Biochemist: The site on this tRNA-intron lyase, from an unclassified Candidatus Bathyarchaeota archaeon, mixes exposed strand backbone, greasy side chains and charged loops. How can a minibinder replace the water around all three?

The target is MQPVTVVLSGGRVVVPAQSDADSLMNDGYGSREGGLYMLEPVEALFNVERGRVEVIDEEDNKHLGLKELLPLFQERDGKVWTRYLVYRDLRTRGFTARRDPEGPADLVVYERGMFKQGPPTIRIAIISEGLPESLKGLLGMARGYEELGLQLKLAVVDRRGDMVYYSLSERSFVEEA

The starting binder is RGRFYIKVVINIEGDRLRLSFETRVDPDMSEEELEEFSYREAIRIIKILASVFGLDFEELFDGDFEYEYRVE

A model of the two together, with the target as the first chain:
């Protein structure tokens, strides 16, 4: 099957053909913002790497592979590569992951098989060895998501790129032995 | 024919915060091997978190961990 052609325009990955947008949406890639259907950087990287999407630079009509796209995305987001590693791992394991439109999580994740069947109930905060983070910020996330009945997981990525997922909860709610 | 798992729970930040993960383990591991594995994993993650948060290891973790073995 031929790759879907999409366009890099002003730092955004735009899916111009409606049928292509519908196909990507059915598999949990991209969202409509205003009149444009767009892929998040990690969604573009994942689908380029596996040959489902090809990206054309609007300005010179050249094809952009991972090597060209990554630096462009990194200019706006220093965490994009680490987020991509986590995103790819989740997709490979059969989970649908999407951008958190509300923040502050790095990703929202549907339980396996739950995309289009229910809401995403998992939130991912990415901790990367070598990138400072706020403990206070993390505690605030844990508290807030607990109040909403959502699961917070830490995706901890070491310097080799290996990752482990940890559930995080506040101890004060545990009353039984 | 069950599947064998270990759930490791690590209490951090003055016992206020619980970090946990679950992973599949070899059914032939002894209790001593399971405890050592759990301790090593706890140490590994705490070193990363302490570095990321700009804290000393001991500020974040005082050795309080536990594990639970289960068959599914």
């Amino acid at each position: 099957m031929q790759p879907v052609t999409v366009v890099l325009s002003g730092g955004r990955v735009v899916v111009p053909a409606q049928s292509d947008a519908d196909s990507l949406m059915n598999d949990g890639y991209g969202s409509r913002e205003g009149g444009l259907y767009m892929l998040e950087p990690v969604e573009a990287l994942f689908n380029v790497e596996r040959g489902r999407v090809e990206v054309i630079d609007e300005e010179d009509n050249k094809h952009l592979g991972l090597k060209e796209l990554l630096p462009l995305f990194q200019e706006r987001d220093g965490k994009v590569w680490t987020r991509y590693l986590v995103y790819r791992d989740l997709r490979t394991r059969g989970f649908t992951a999407r951008r958190d439109p509300e923040g502050p999580a790095d990703l929202v994740v549907y339980e396996r098989g739950m995309f289009k069947q229910g809401p995403p109930t998992i939130r991912i905060a990415i901790i990367s060895e070598g990138l400072p983070e706020s403990l206070k910020g993390l505690l605030g996330m844990a508290r807030g998501y607990e109040e909403l009945g959502l699961q917070l997981k830490l995706a901890v990525v070491d310097r080799r790129g290996d990752m482990v997922y940890y559930s995080l909860s506040e101890r004060s709610f545990v009353e039984e032995a | 024919r069950g599947r064998f798992y270990i759930k490791v729970v690590i209490n951090i930040e003055g016992d206020r915060l619980r970090l946990s993960f679950e992973t599949r383990v070899d059914p032939d591991m002894s209790e001593e091997e399971l405890e050592e594995f759990s301790y090593r994993e706890a140490i590994r993650i705490i070193k990363i978190l302490a570095s990321v948060f700009g804290l000393d290891f001991e500020e974040l973790f005082d050795g309080d961990f536990e594990y639970e073995y289960r068959v599914e």

Structural biologist: It lays its second strand along a target strand and rests a helix alongside. Residues we number above 100 are the target's, the rest the binder's. Every structure and effect on binding here is a model's prediction, not a measurement.

Biochemist: What does L19Y/R44V do?

Structural biologist: It scores far below the start. Leu19 lay against the target's Leu154, Tyr166 and Leu168, and Arg44 hydrogen-bonded to Tyr166. Tyrosine may crowd that patch and valine cannot make the bond, but no reliable pose emerges to check either idea.

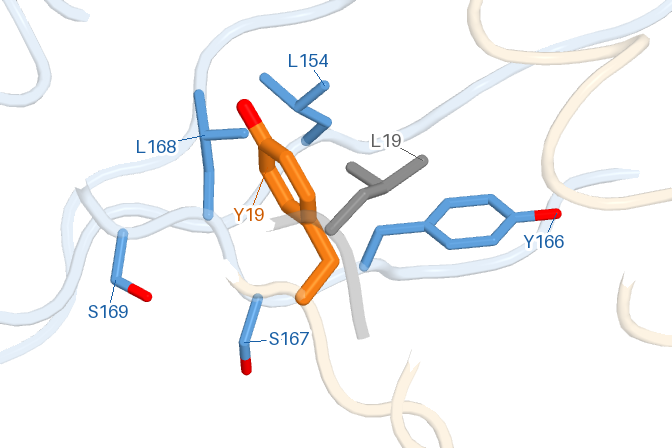
L19Y overlaid on the earlier pose near Leu154, Tyr166 and Leu168, with the old side chain gray, the new orange and target residues blue. Throughout, dashed lines are the polar contacts of just the one model drawn; the description keeps to bonds found in a majority of the models.

Biochemist: And D15T/R44Q?

Structural biologist: That is predicted to be very damaging. Thr15 trades aspartate's salt bridge to Arg171 for contact with Leu139 and Glu170, while Gln44 finds no steady partner. The binder shifts, and its helix loses some contacts with Val156, Glu129 and Pro132.

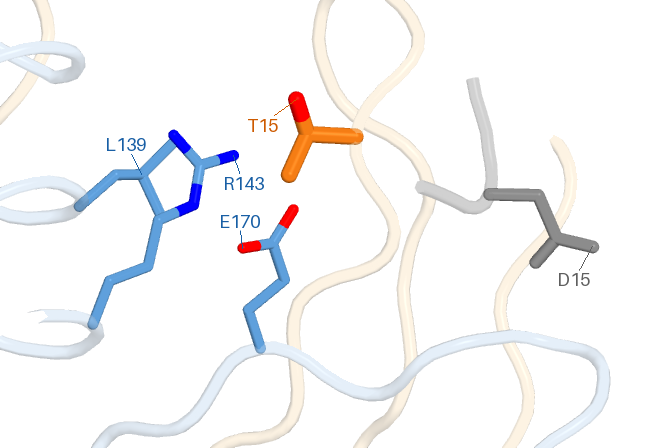
D15T near Leu139 and Glu170, with the old binder overlaid on the new pose.

Biochemist: How about L19T/F21S?

Structural biologist: It comes out far behind in the prediction, with no dependable placement. Both original side chains touched the target's Tyr166, and small polar replacements probably leave that hydrophobic surface poorly covered.

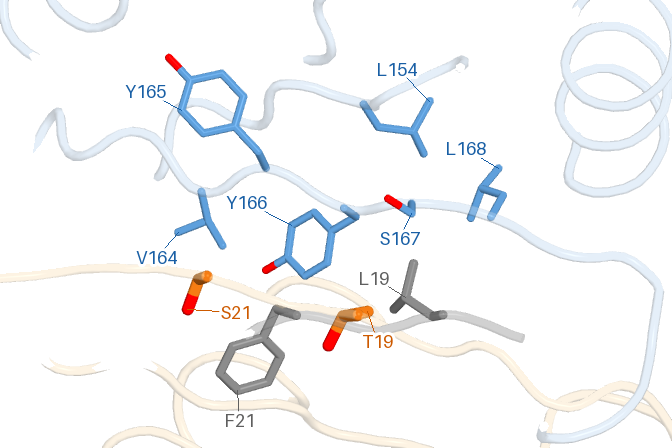
L19T/F21S beside Leu154, Tyr166 and Leu168.

Biochemist: What happens with L17Q/R18A?

Structural biologist: The candidate is much less likely to bind, by the model. Leu17 nestled against Leu139 and Leu168, whereas Gln17 only grazes the target. The binder slides, and the backbone bond to Ser169 passes from position 18 to Ser20, suggesting the strand has slipped out of register.

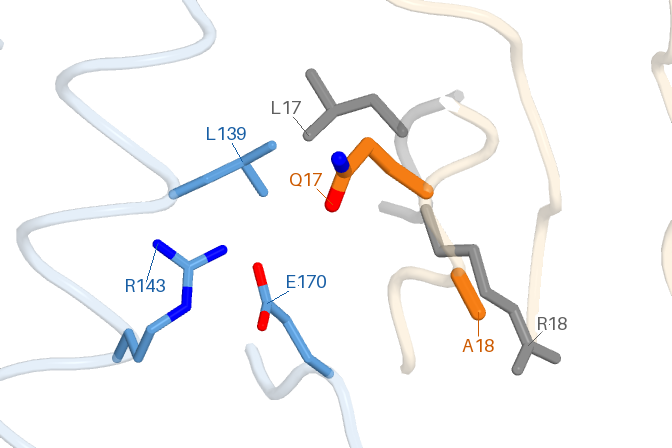
L17Q/R18A near Leu139 and Glu170, with the old binder overlaid on the new pose.

Biochemist: And D15N/R16E?

Structural biologist: That is predicted to be tolerated, with little change. The salt bridge and backbone bond to Arg171 both go; Asn15 touches Leu139 and Glu16 brushes Glu170. Those links look dispensable, though a new bond from Glu41 to Tyr166 may compensate.

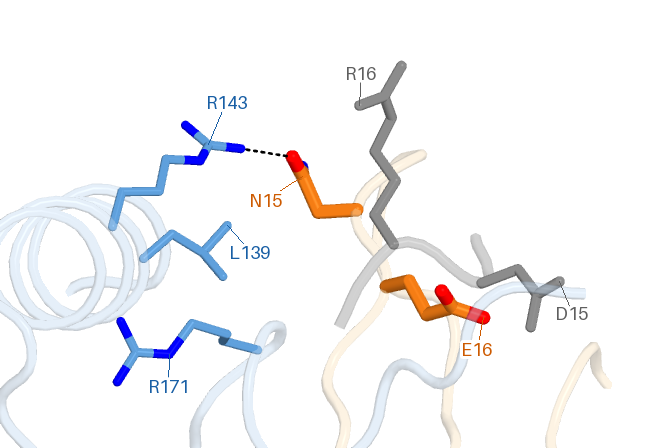
D15N/R16E near Leu139 and Arg171.

Biochemist: What about R18N/F21W?

Structural biologist: It scores level with the start. Asn18 keeps the backbone bond to Ser169 and removes a positive charge near Arg171. Trp21 touches Val164 as well as Tyr166, so there seems to be room for bulk, without a net gain.

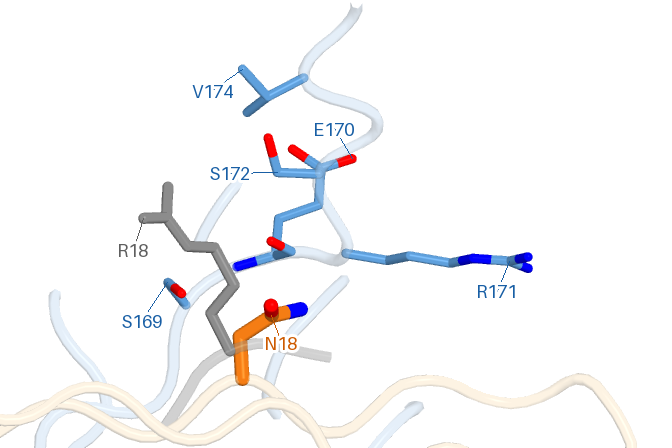
R18N beside Ser169, Glu170 and Arg171.

Biochemist: And R44N/I45V?

Structural biologist: This candidate comes out behind in the prediction. Asn44 loses the bond to Tyr166, and Val45 still touches that ring but no longer Val156. The shorter side chains may not span the gap from helix to target.

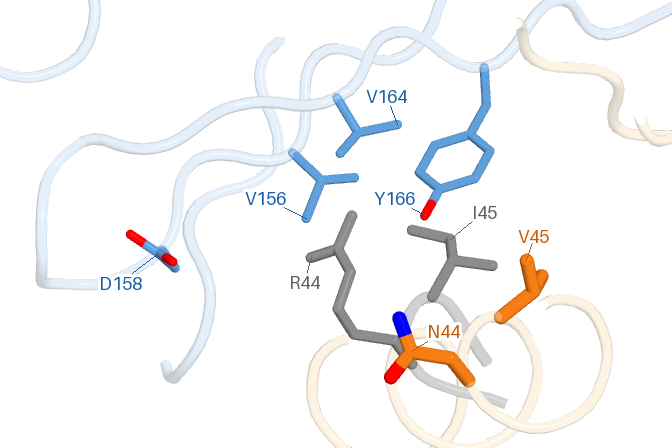
R44N/I45V facing Val156 and Tyr166.

Biochemist: How does L19K/S20T fare?

Structural biologist: It scores far below the start, and the model cannot settle on a pose. Ser20 bonded to Ser167 through backbone, which threonine retains, so I suspect the charge replacing Leu19 among the target's leucines.

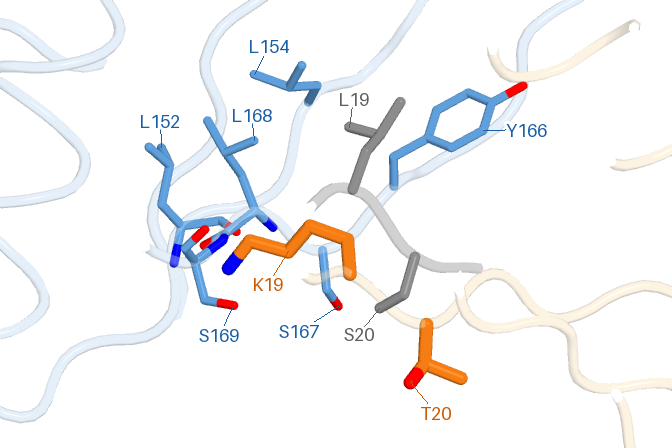
L19K/S20T overlaid on the earlier pose near Leu154, Ser167 and Leu168.

Biochemist: And N11R/L17K?

Structural biologist: That is predicted to be severely damaging, leaving no trustworthy pose. Asn11 hydrogen-bonded to Arg171, which arginine could repel, and lysine puts a charge where Leu17 met Leu139 and Leu168. Either could be responsible.

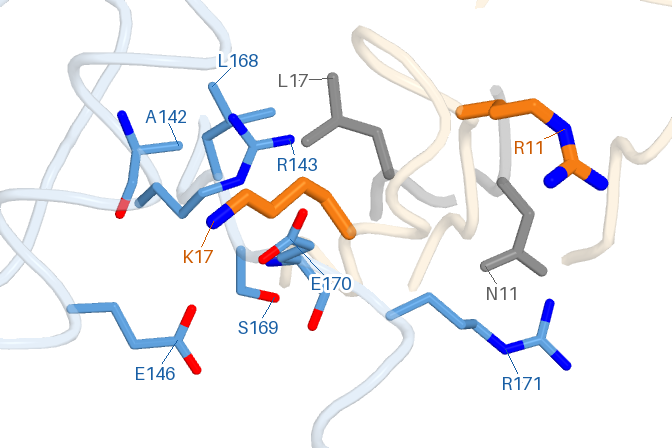
N11R/L17K overlaid on the earlier pose near Leu168 and Arg171.

Biochemist: What does F21M/E22D do?

Structural biologist: It comes out ahead in the prediction and becomes the best design so far. Flexible Met21 reaches Val164 as well as Tyr166, and Glu41 bonds to Tyr166. Position 22 has no steady contact either way. Methionine is the likelier contributor, though tryptophan reached the same residues without a gain.

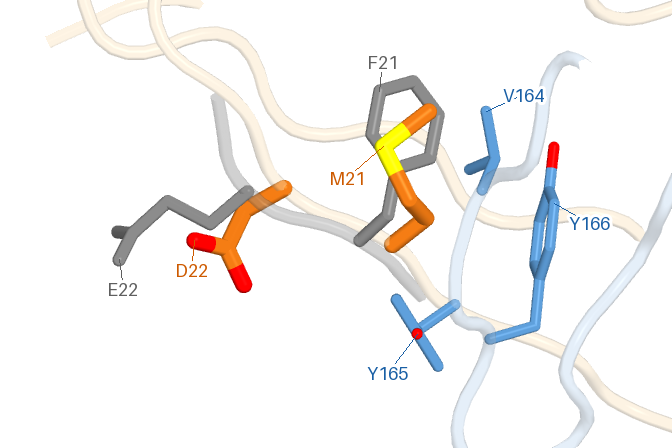
F21M/E22D beside Val164, Tyr165 and Tyr166.

Biochemist: And adding S20A/I45L to that?

Structural biologist: That is predicted to be advantageous, and is carried forward as the best design so far. Ala20 keeps the backbone bond to Ser167, and Leu45 touches Val156 and Tyr166 as isoleucine did. Ser51 gains a bond to the Gly130 backbone, while Ile48 leaves Ile127. Leucine may seat the helix better, but the substitutions cannot be separated.

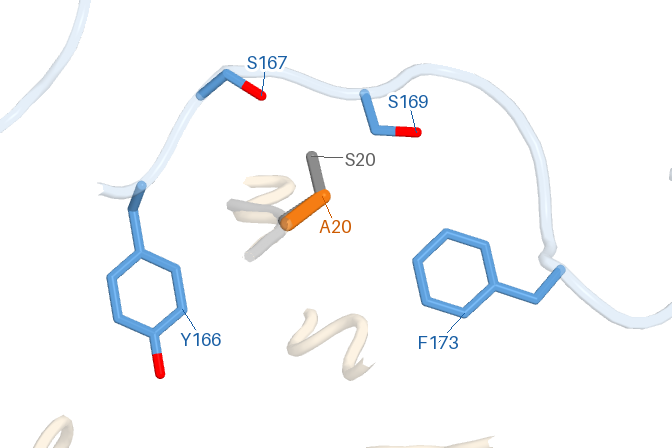
S20A beside Tyr166, Ser167 and Ser169.

Biochemist: What about D28S/L55V?

Structural biologist: It scores about the same as the best design so far, which stays. Both positions lie in binder loops, with no lasting target contact before or after.

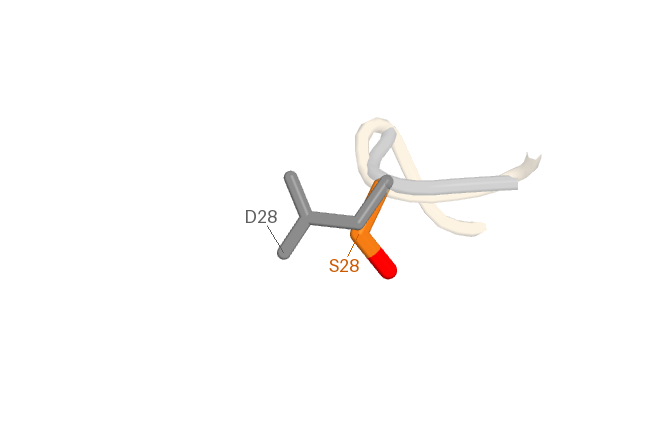
D28S, with no target residue close enough to draw.

Biochemist: And D15E/R44H?

Structural biologist: That is predicted to be tolerated, but brings no gain and is not kept. Glu15 touches Leu139 as aspartate did. In the best design so far, Arg44 forms a salt bridge with Asp158 and bonds to the backbone of Val156 and Asp162. His44 gives those up but hydrogen-bonds to Asp158, which may suffice, perhaps helped by a new salt bridge from Lys7 to Glu176.

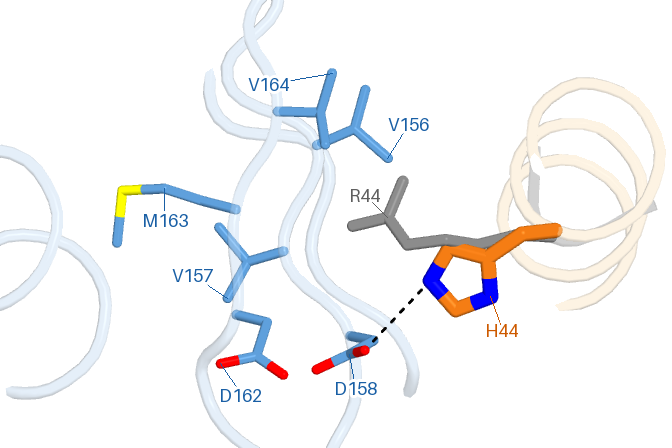
R44H near Val156, Asp158 and Asp162.

Biochemist: How does V52N/E68K fare?

Structural biologist: By the model, it is far less likely to bind. Val52 sat against Ile127, Ser128 and Glu133. Asn52 bonds to the backbone of Ser128, Gly130 and Leu131, but leaves Ile127, and the bonds from Ser51 and Glu41 disappear. Position 68 only skims Phe173 either way, so I suspect the new bonds fail to repay burying a polar amide.

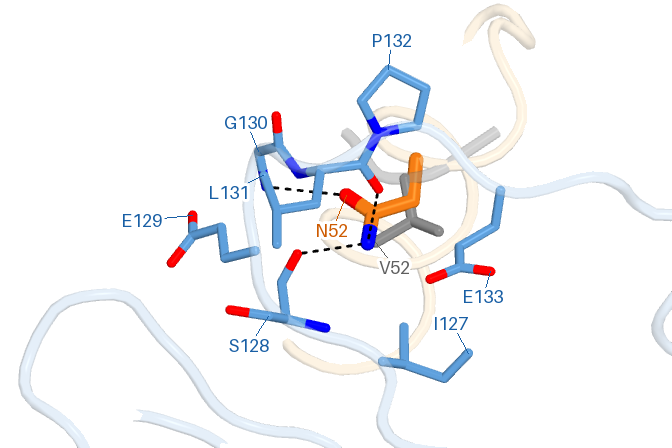
V52N among Ile127, Ser128, Gly130, Leu131 and Glu133.

Biochemist: And L17F/R70L?

Structural biologist: It scores far below the best design so far. Phe17 meets Leu139 where leucine met Leu135, Leu70 loses arginine's faint touch with Glu176, and Ser51 lets go of Gly130. The ring may fit poorly, though the contacts hardly explain so large a drop.

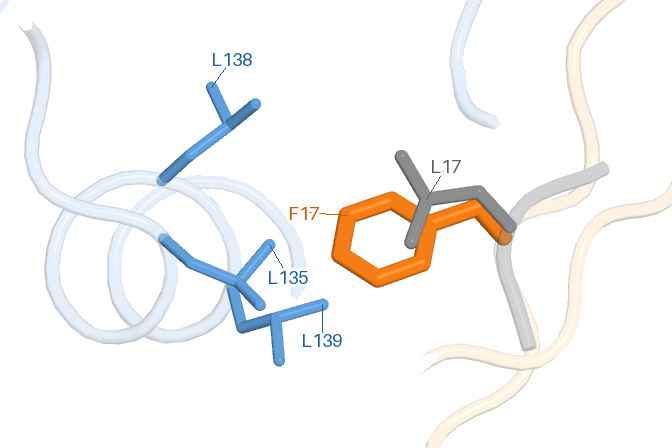
L17F beside Leu135, Leu138 and Leu139.

Biochemist: Which design is best overall?

Structural biologist: The one carrying F21M/E22D and S20A/I45L, which scores above the start and has a confidently predicted interface.

Its sequence is RGRFYIKVVINIEGDRLRLAMDTRVDPDMSEEELEEFSYREAIRLIKILASVFGLDFEELFDGDFEYEYRVE

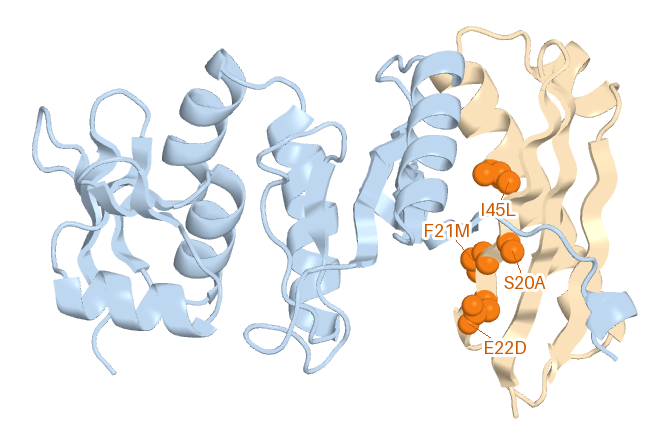
The final complex, with the target pale blue, the binder pale orange and side chains differing from the start as orange spheres.

Biochemist: So what does this target want?

Structural biologist: The predictions favor a strand whose backbone pairs with the target's Ser167 and Ser169 through binder positions 20 and 18, where side chains can vary. Beside that pairing they favor hydrophobic cover: Leu17 against Leu135, Leu19 against Tyr166 and Leu168, and Met21 over Val164 and Tyr166.

On the helix, they favor Leu45 against Val156, nonpolar Val52 against Ile127, and a donor at 44, arginine or histidine, that reaches Asp158. The untested Ile48 and Phe53 add cover, while Glu41, Lys47 and Ser51 supply polar links.

They argue against polar or aromatic replacements at 17 and 19, a polar residue at 52, and side chains at 44 and 45 that lose touch with the target. Substitutions always came in pairs, so each of these preferences remains an inference.